Student: The target is a glutathione S-transferase domain-containing protein from Bacillota, with this sequence: MTKLELFYKDVCPYCQKVFRFIDKYNLRDKITFTNISSNPADKDRLIEVGGSVQVPCLFIDDKPMYESSDIIEYLKNNLVK

The starting design is an antibody Fv: VH: QVQLVQSGAEVKKPGSSVKVSCKASGYTFLLYFMHWVRQAPGQGLEWMGWIDPEVGTTQYNEKFKGRVTITADKSTSTAYMELSSLRSEDTAVYYCARLGKNHFYWGQGTTVTVSS VL: DIQMTQSPSSLSASVGDRVTITCKASQNVYNLFAWYQQKPGKAPKSLISSATTLQSGVPSRFSGSGSGTDFTLTISSLQPEDFATYFCQQSYSFPITFGQGTKVEIK

Predicted starting complex, target first:
Amino acid sequence: MTKLELFYKDVCPYCQKVFRFIDKYNLRDKITFTNISSNPADKDRLIEVGGSVQVPCLFIDDKPMYESSDIIEYLKNNLVK
Amino acid sequence: QVQLVQSGAEVKKPGSSVKVSCKASGYTFLLYFMHWVRQAPGQGLEWMGWIDPEVGTTQYNEKFKGRVTITADKSTSTAYMELSSLRSEDTAVYYCARLGKNHFYWGQGTTVTVSS
Amino acid sequence: DIQMTQSPSSLSASVGDRVTITCKASQNVYNLFAWYQQKPGKAPKSLISSATTLQSGVPSRFSGSGSGTDFTLTISSLQPEDFATYFCQQSYSFPITFGQGTKVEIK
């Protein structure tokens, strides 16, 4: 089972585009949501493992995918069939 | 590919308004924010704000808040920037730009000249 | 707001010279940073994204380095078409801000 973790922050318009897609297709129960605004350790993990502080970032089996448009396309192709 | 085509040059009097259009093609218009950036003669680039064309939300540079309005028309894939109460220091080239992968894709620019 | 300060403001160089332009951010912007080239009467052209990633169609004589607050654009062997103004930009936080520009002129 593919492990999906979406990193986001408070006040993040690009994160909101991904959330709207996730809610449109009822995907919330398939994705772990990690808010880097509320937990410094999660921000550090995003930077260390992901290579950038940029959000949204989707970890797919602990490998980073940046850019909301790429994340939406991945979710569409792999979870919305 | 990504193409942003802007409306033509404008000459305006102080106190008036200008509205610049930006027609987008070559990408999914609703998935990306549209930004506006201006450049006064001999000066650097100055970010004015963005719109999310999907839902119509905006954020403006505080420097321009109250004078700038950014809108989008989904049906024509066109963004607009309107600047009101024009002053001579608003003479500039105005660019629309789409942000992606940490850099902008730019329109060709629209020269706005404000003179009495 | 994050201030982006370029050095130098202008420089004169000959074809074949190695040119180095620096940009300093007033706060950590990580690698959310880009370099642009602009010729008179033209829109800016993206050269480098994410601090170090060369854009498609940009000659390999251009390179970007740095992260955090200190960034460098290098042109290894200046060509006649490289005489232009160069801008840095951060996209870490709003408002998005640009350096004041560096004009590269013929010596």
């Amino acid at each position: 089972m593919t492990k999906l973790e979406l990193f986001y922050k408070d006040v993040c318009p690009y994160c909101q585009k991904v959330f709207r897609f996730i809610d449109k297709y009822n995907l919330r129960d398939k994705i772990t949501f990690t808010n880097i605004s509320s937990n410094p350790a999660d921000k550090d993990r995003l930077i260390e493992v992901g290579g950038s502080v940029q959000v949204p970032c989707l970890f797919i089996d602990d490998k980073p995918m940046y850019e909301s448009s790429d994340i939406i396309e991945y979710l569409k192709n792999n979870l919305v069939k | 590919q990504v193409q942003l085509v802007q409306s033509g040059a404008e000459v305006k009097k102080p106190g008036s308004s200008v509205k610049v259009s930006c027609k987008a093609s070559g990408y999914t218009f609703l998935l990306y924010f549209m930004h506006w950036v201006r450049q006064a003669p001999g000066q650097g680039l100055e970010w004015m704000g963005w719109i999310d064309p999907e839902v119509g939300t905006t954020q403006y540079n505080e420097k321009f808040k109250g004078r700038v309005t950014i809108t989008a028309d989904k049906s024509t894939s066109t963004a607009y920037m309107e600047l009101s109460s024009l002053r001579s220091e608003d003479t500039a080239v105005y660019y629309c730009a789409r942000l992606g992968k940490n850099h902008f894709y730019w329109g060709q620019g629209t020269t706005v000249t404000v003179s009495s | 707001d994050i201030q982006m300060t370029q050095s130098p403001s202008s420089l004169s160089a000959s074809v074949g010279d190695r040119v180095t332009i620096t940009c300093k951010a007033s706060q950590n912007v990580y690698n959310l940073f880009a370099w642009y080239q602009q010729k008179p009467g033209k829109a800016p052209k993206s050269l480098i994204s994410s601090a170090t990633t060369l854009q498609s169609g940009v000659p390999s004589r251009f390179s970007g380095s740095g992260s955090g607050t200190d960034f460098t654009l290098t042109i290894s062997s200046l060509q006649p078409e490289d005489f232009a103004t160069y801008f840095c930009q951060q996209s870490y936080s709003f408002p998005i801000t640009f350096g004041q520009g560096t004009k590269v002129e013929i010596k």

How does it sit?

Tutor: Every structure and binding effect discussed here is predicted by computation, not measured. Numbering runs sequentially along each chain. Heavy Phe33 lies against the target's helical Pro13, Tyr14 and Lys17, while heavy Asp52 and Glu54 form salt bridges with its Lys17 and Arg20. Heavy CDR-H1 also reaches target Ser69 and Ile72, and CDR-H3 meets Glu67 and Gln54. The light chain covers the target loop from Ser52 to Gln54.

Student: Heavy Leu30, in CDR-H1, hydrogen-bonds to target Lys17 through its backbone. What does L30D do?

Tutor: It is predicted to be neutral, so the parent, our best design so far, stays. Aspartate keeps the bond, which presumably asks little of the side chain.

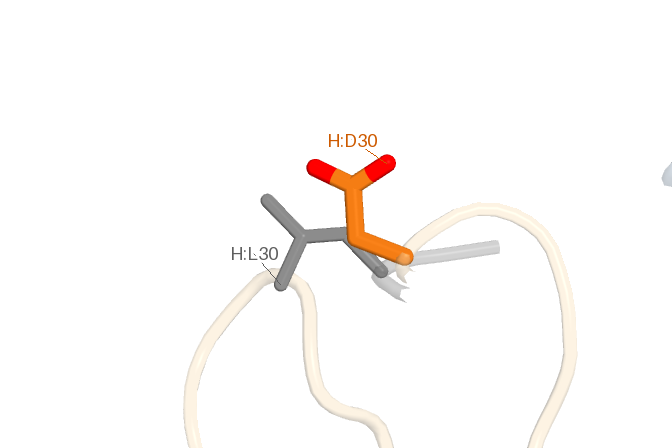
Heavy L30D, with the old side chain gray and the new one orange; target residues would be blue, but none is close enough to draw. The close-ups each come from a single predicted structure, whose polar contacts are dashed; the text follows the consensus of the predictions, so the two can differ.

Student: Light Tyr92, in CDR-L3, rests against target Val53. How does Y92Q fare?

Tutor: It ranks far worse, and the prediction no longer settles on a reliable placement. Flexible, polar glutamine is probably a poor substitute for a ring against valine.

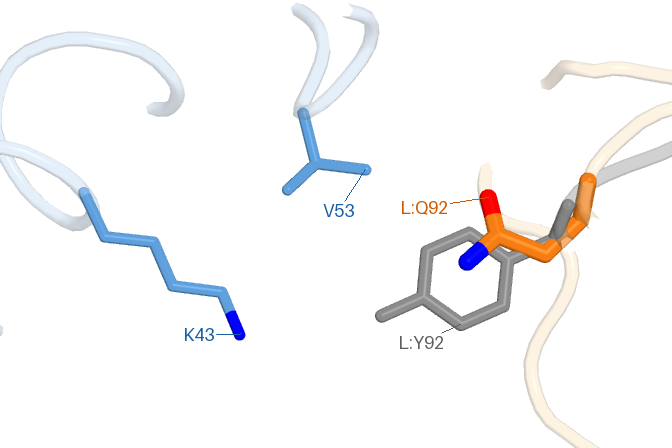
Light Y92Q with target Lys43 and Val53.

Student: Light Tyr30, in CDR-L1, lies against target Ile47 and Val53. What about Y30F?

Tutor: The two rank about level, and tyrosine stays. Phenylalanine keeps the Val53 contact but not the one with Ile47, suggesting that the ring does most of the work in this parent.

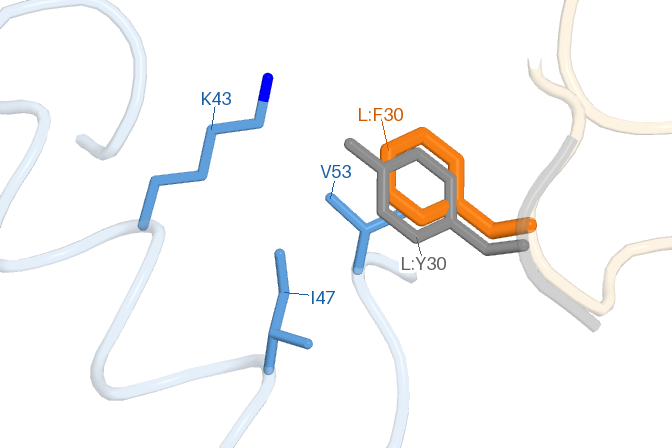
Light Y30F with target Lys43, Ile47 and Val53.

Student: Heavy F33Y adds a hydroxyl to the CDR-H1 ring that meets target Pro13, Tyr14 and Lys17. What follows?

Tutor: The modelled interaction gets weaker. Tyrosine keeps those contacts, hydrogen-bonds to the backbone of Pro13 and makes a backbone bond with Tyr14. Heavy Leu99 also gains a backbone bond with Tyr14, and light Phe94 meets Pro13. These gains don't explain the decline; perhaps burying the hydroxyl costs more than they repay.

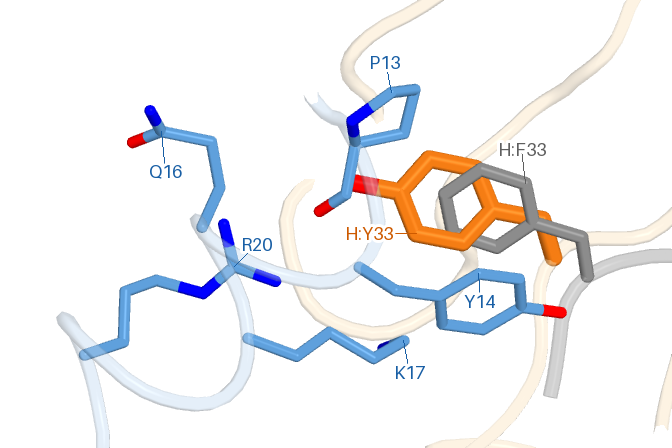
Heavy F33Y with target Pro13, Tyr14, Gln16, Lys17 and Arg20.

Student: Back at heavy Leu30 and its backbone bond to target Lys17, what does L30G do?

Tutor: It scores below the parent, although the bond survives. Since aspartate is tolerated, the likely cost is the flexibility that glycine brings to the loop.

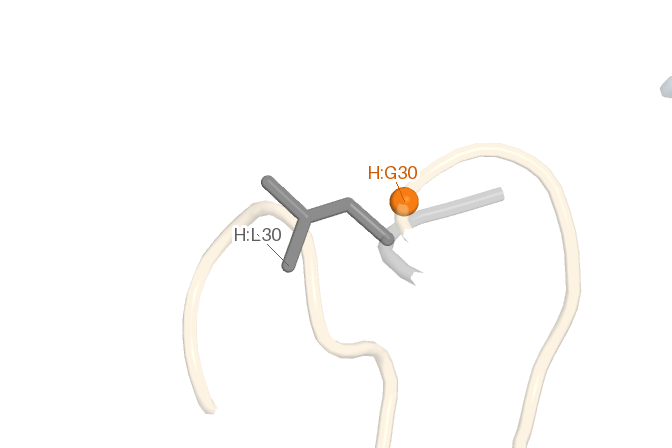
Heavy L30G, with no target residue near enough to draw.

Student: Light Y92W replaces the tyrosine against target Val53 with a larger aromatic. How does it compare?

Tutor: It underperforms in silico. Tryptophan still reaches Val53, so the contacts offer no clear cause. Its shape may suit the site less well.

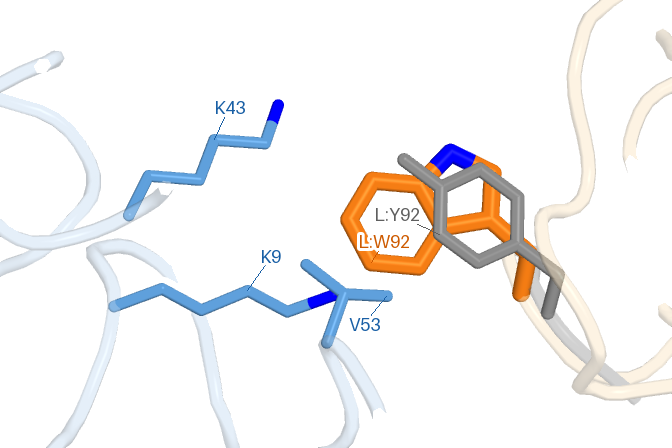
Light Y92W with target Lys9, Lys43 and Val53.

Student: Heavy Tyr32, in CDR-H1, leans on target Ser69 and hydrogen-bonds to it. What happens with Y32T?

Tutor: It ranks far better and becomes the parent. Threonine gives up Ser69 and only grazes target Tyr14 and Lys17, while light Tyr30 gains contact with target Lys43. Its own contacts can't account for so large a gain. Possibly removing the bulky ring lets the whole Fv seat more comfortably.

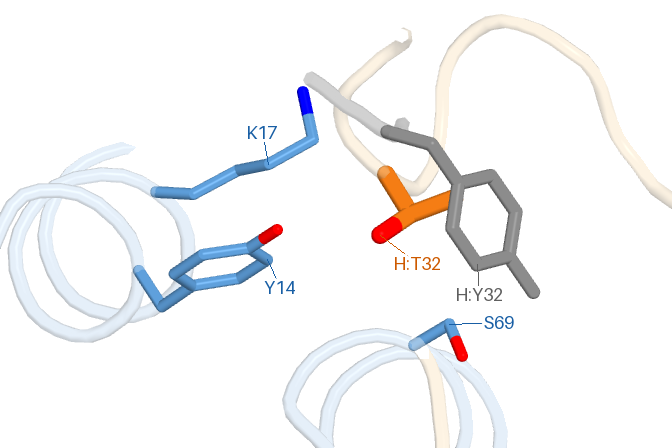
Heavy Y32T with target Tyr14, Lys17 and Ser69.

Student: On that parent, heavy F33S swaps the ring against target Pro13, Tyr14 and Lys17 for a small polar group. With what result?

Tutor: The change is predicted to be strongly deleterious, and no dependable binding arrangement emerges. Serine probably leaves bare a patch that the ring covers.

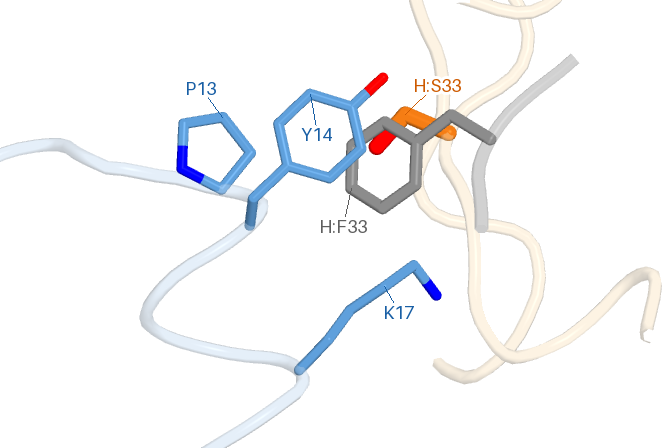
Heavy F33S with target Pro13, Tyr14 and Lys17.

Student: Heavy Arg98, at the base of CDR-H3, just brushes target Ser69. What about R98L?

Tutor: The ranking hardly moves, and arginine is kept. Leucine makes no consistent contact, heavy Leu31 loses target Ser69, and light Tyr30 loses target Lys43. These contacts appear to count for little here.

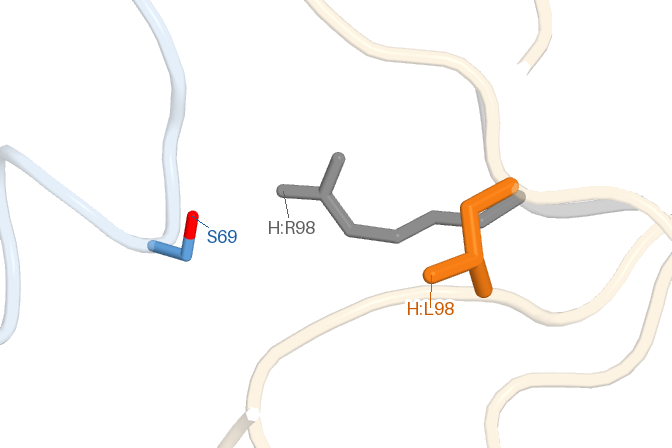
Heavy R98L with target Ser69.

Student: Light Asn31, in CDR-L1, hydrogen-bonds to target Ser52. How does N31D do?

Tutor: The modelled interaction gets stronger, and the change is carried forward. Aspartate keeps the bond and also nestles against Ser52. A carboxylate of nearly the same shape is plausibly a better acceptor for the serine.

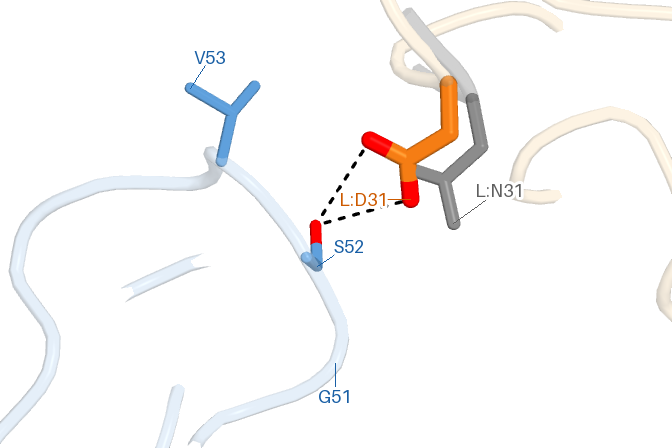
Light N31D with target Gly51, Ser52 and Val53.

Student: Its neighbour, light Leu32, sits against target Val53 and Gln54. What does L32F bring?

Tutor: It scores far below the parent. Phenylalanine still meets both residues, but light Tyr30 loses Ile47 and light Asp31 loses its close fit against Ser52. The larger side chain seems to push its neighbours out of place.

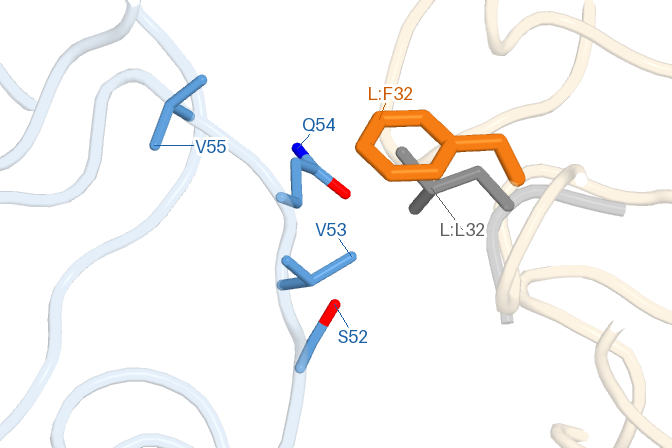
Light L32F with target Ser52, Val53, Gln54 and Val55.

Student: The parent now has heavy Thr32 and light Asp31, with heavy Phe33 still against target Pro13, Tyr14 and Lys17. How does F33Y fare in this setting?

Tutor: It ranks far worse. Tyrosine again keeps those contacts and bonds to the Pro13 backbone, so the contacts don't reveal why. Taken with serine, this suggests that the site prefers a wholly nonpolar ring.

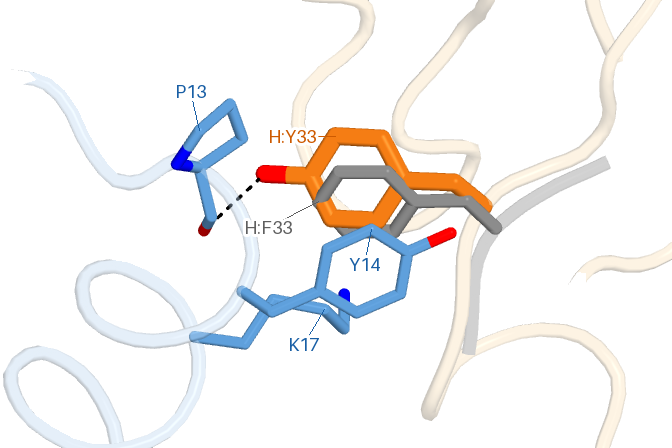
Heavy F33Y with target Pro13, Tyr14 and Lys17.

Student: Heavy Gly100, in CDR-H3, makes only glancing contact with target Glu67. What about G100Y?

Tutor: It outperforms the parent in silico and takes its place. The ring lies against target Glu67 and Asp70, and the tyrosine hydrogen-bonds to Asp70. Filling that space apparently outweighs the losses: light Asp31 fits less closely against Ser52, and light Tyr92 drops a backbone bond with target Lys9.

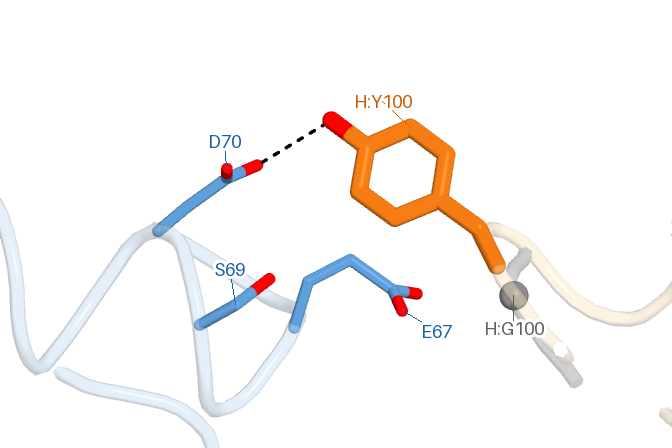
Heavy G100Y with target Glu67, Ser69 and Asp70.

Student: Light Tyr30 now hydrogen-bonds to target Lys43, besides touching Ile47 and Val53. What does Y30R do?

Tutor: The modelled interaction gets much weaker. Arginine keeps Val53, but loses Ile47 and the hydrogen bond, and brings a positive charge close to Lys43. As uncharged phenylalanine is tolerated in the starting design, repulsion and the missing ring are the likely causes.

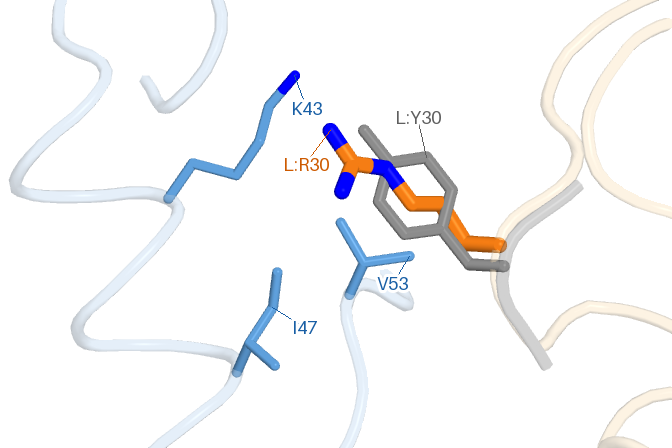
Light Y30R with target Lys43, Ile47 and Val53.

Student: Light Phe94, in CDR-L3, rests on target Pro13. How about F94V?

Tutor: It is predicted to be deleterious. Valine makes no lasting contact and heavy Leu99 loses target Tyr14, though heavy Glu54 gains a salt bridge with target Arg20. Valine is probably too short to cover the proline.

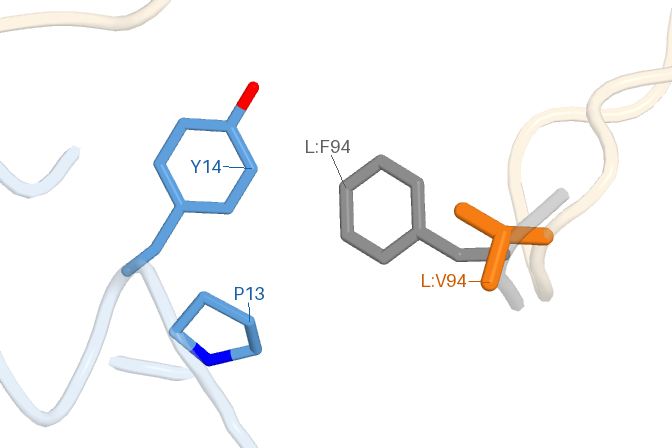
Light F94V with target Pro13 and Tyr14.

Student: Heavy Thr28, in CDR-H1, skims target Glu73. What comes of T28D?

Tutor: It scores about even with the parent, which stays. Aspartate has no stable contact with the target, so the position is probably too peripheral for the charge to matter.

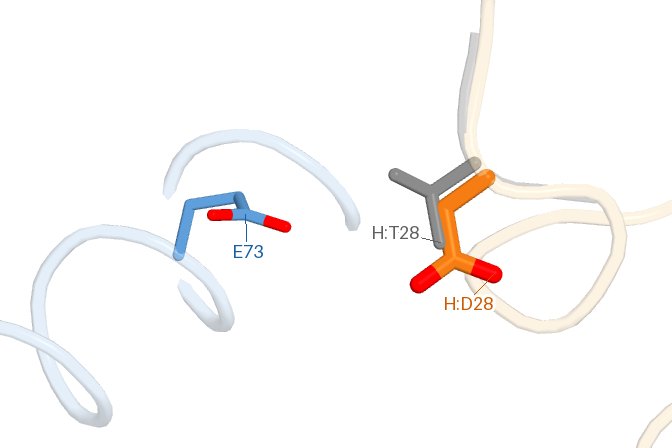
Heavy T28D with target Glu73.

Student: And light Y92K, replacing the ring against target Val53 with a positive side chain?

Tutor: That ranks worse. Lysine leaves Val53 and only grazes target Lys9. Heavy Leu99 again loses Tyr14, while heavy Glu54 gains the Arg20 salt bridge. As with glutamine, losing the ring probably hurts, and tryptophan suggests that its shape matters too.

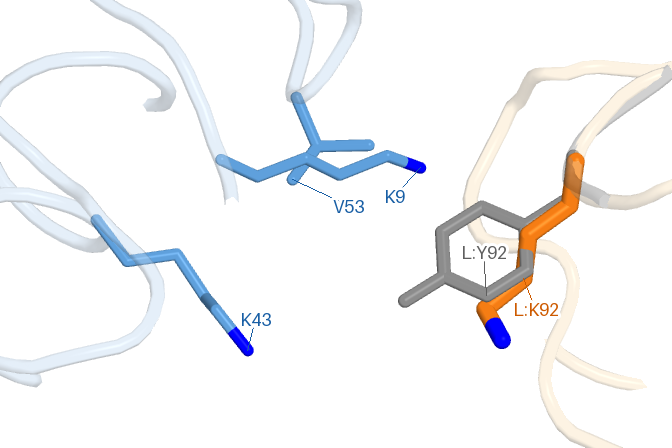
Light Y92K with target Lys9, Lys43 and Val53.

Student: Which design comes out best overall?

Tutor: The one carrying heavy Y32T/G100Y and light N31D. It ranks far better than the start, and its interface is predicted with confidence. Its sequence is: VH: QVQLVQSGAEVKKPGSSVKVSCKASGYTFLLTFMHWVRQAPGQGLEWMGWIDPEVGTTQYNEKFKGRVTITADKSTSTAYMELSSLRSEDTAVYYCARLYKNHFYWGQGTTVTVSS VL: DIQMTQSPSSLSASVGDRVTITCKASQNVYDLFAWYQQKPGKAPKSLISSATTLQSGVPSRFSGSGSGTDFTLTISSLQPEDFATYFCQQSYSFPITFGQGTKVEIK

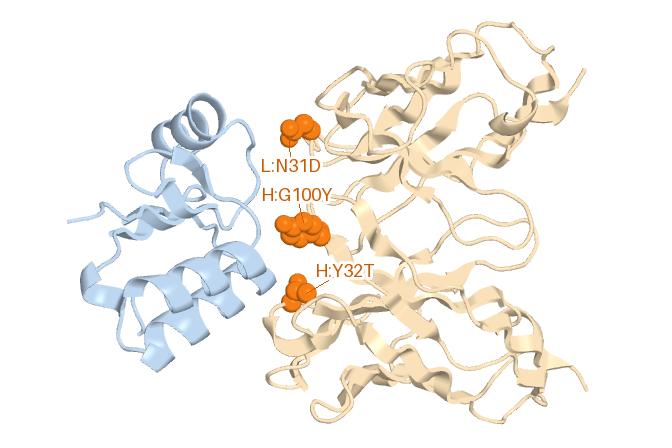
The whole final complex, with the target pale blue, the binder pale orange and the side chains that differ from the start as orange spheres.

Student: What does this target want from a binder?

Tutor: The predictions favor aromatic cover for the target's Pro13 and Tyr14 patch, with phenylalanine at heavy 33 and, against the proline, at light 94. Around target Val53 they favor tyrosine at light 92, an uncharged ring at light 30 and leucine at light 32, with aspartate at light 31 bonding to Ser52. They also favor tyrosine at heavy 100, reaching target Glu67 and Asp70, and the smaller threonine over tyrosine at heavy 32. Heavy Asp52 and Glu54 supply negative charge for the target's Lys17 and Arg20 region, although no step changes them.

Heavy 28, 30 and 98 look more forgiving, apart from glycine at 30. The predictions argue against tyrosine or serine at heavy 33, extra bulk at light 32, a short side chain at light 94, glutamine, lysine or tryptophan at light 92, and positive charge beside target Lys43. An added hydrogen bond does not by itself improve predicted binding, and the fit of the side chain often seems to matter more.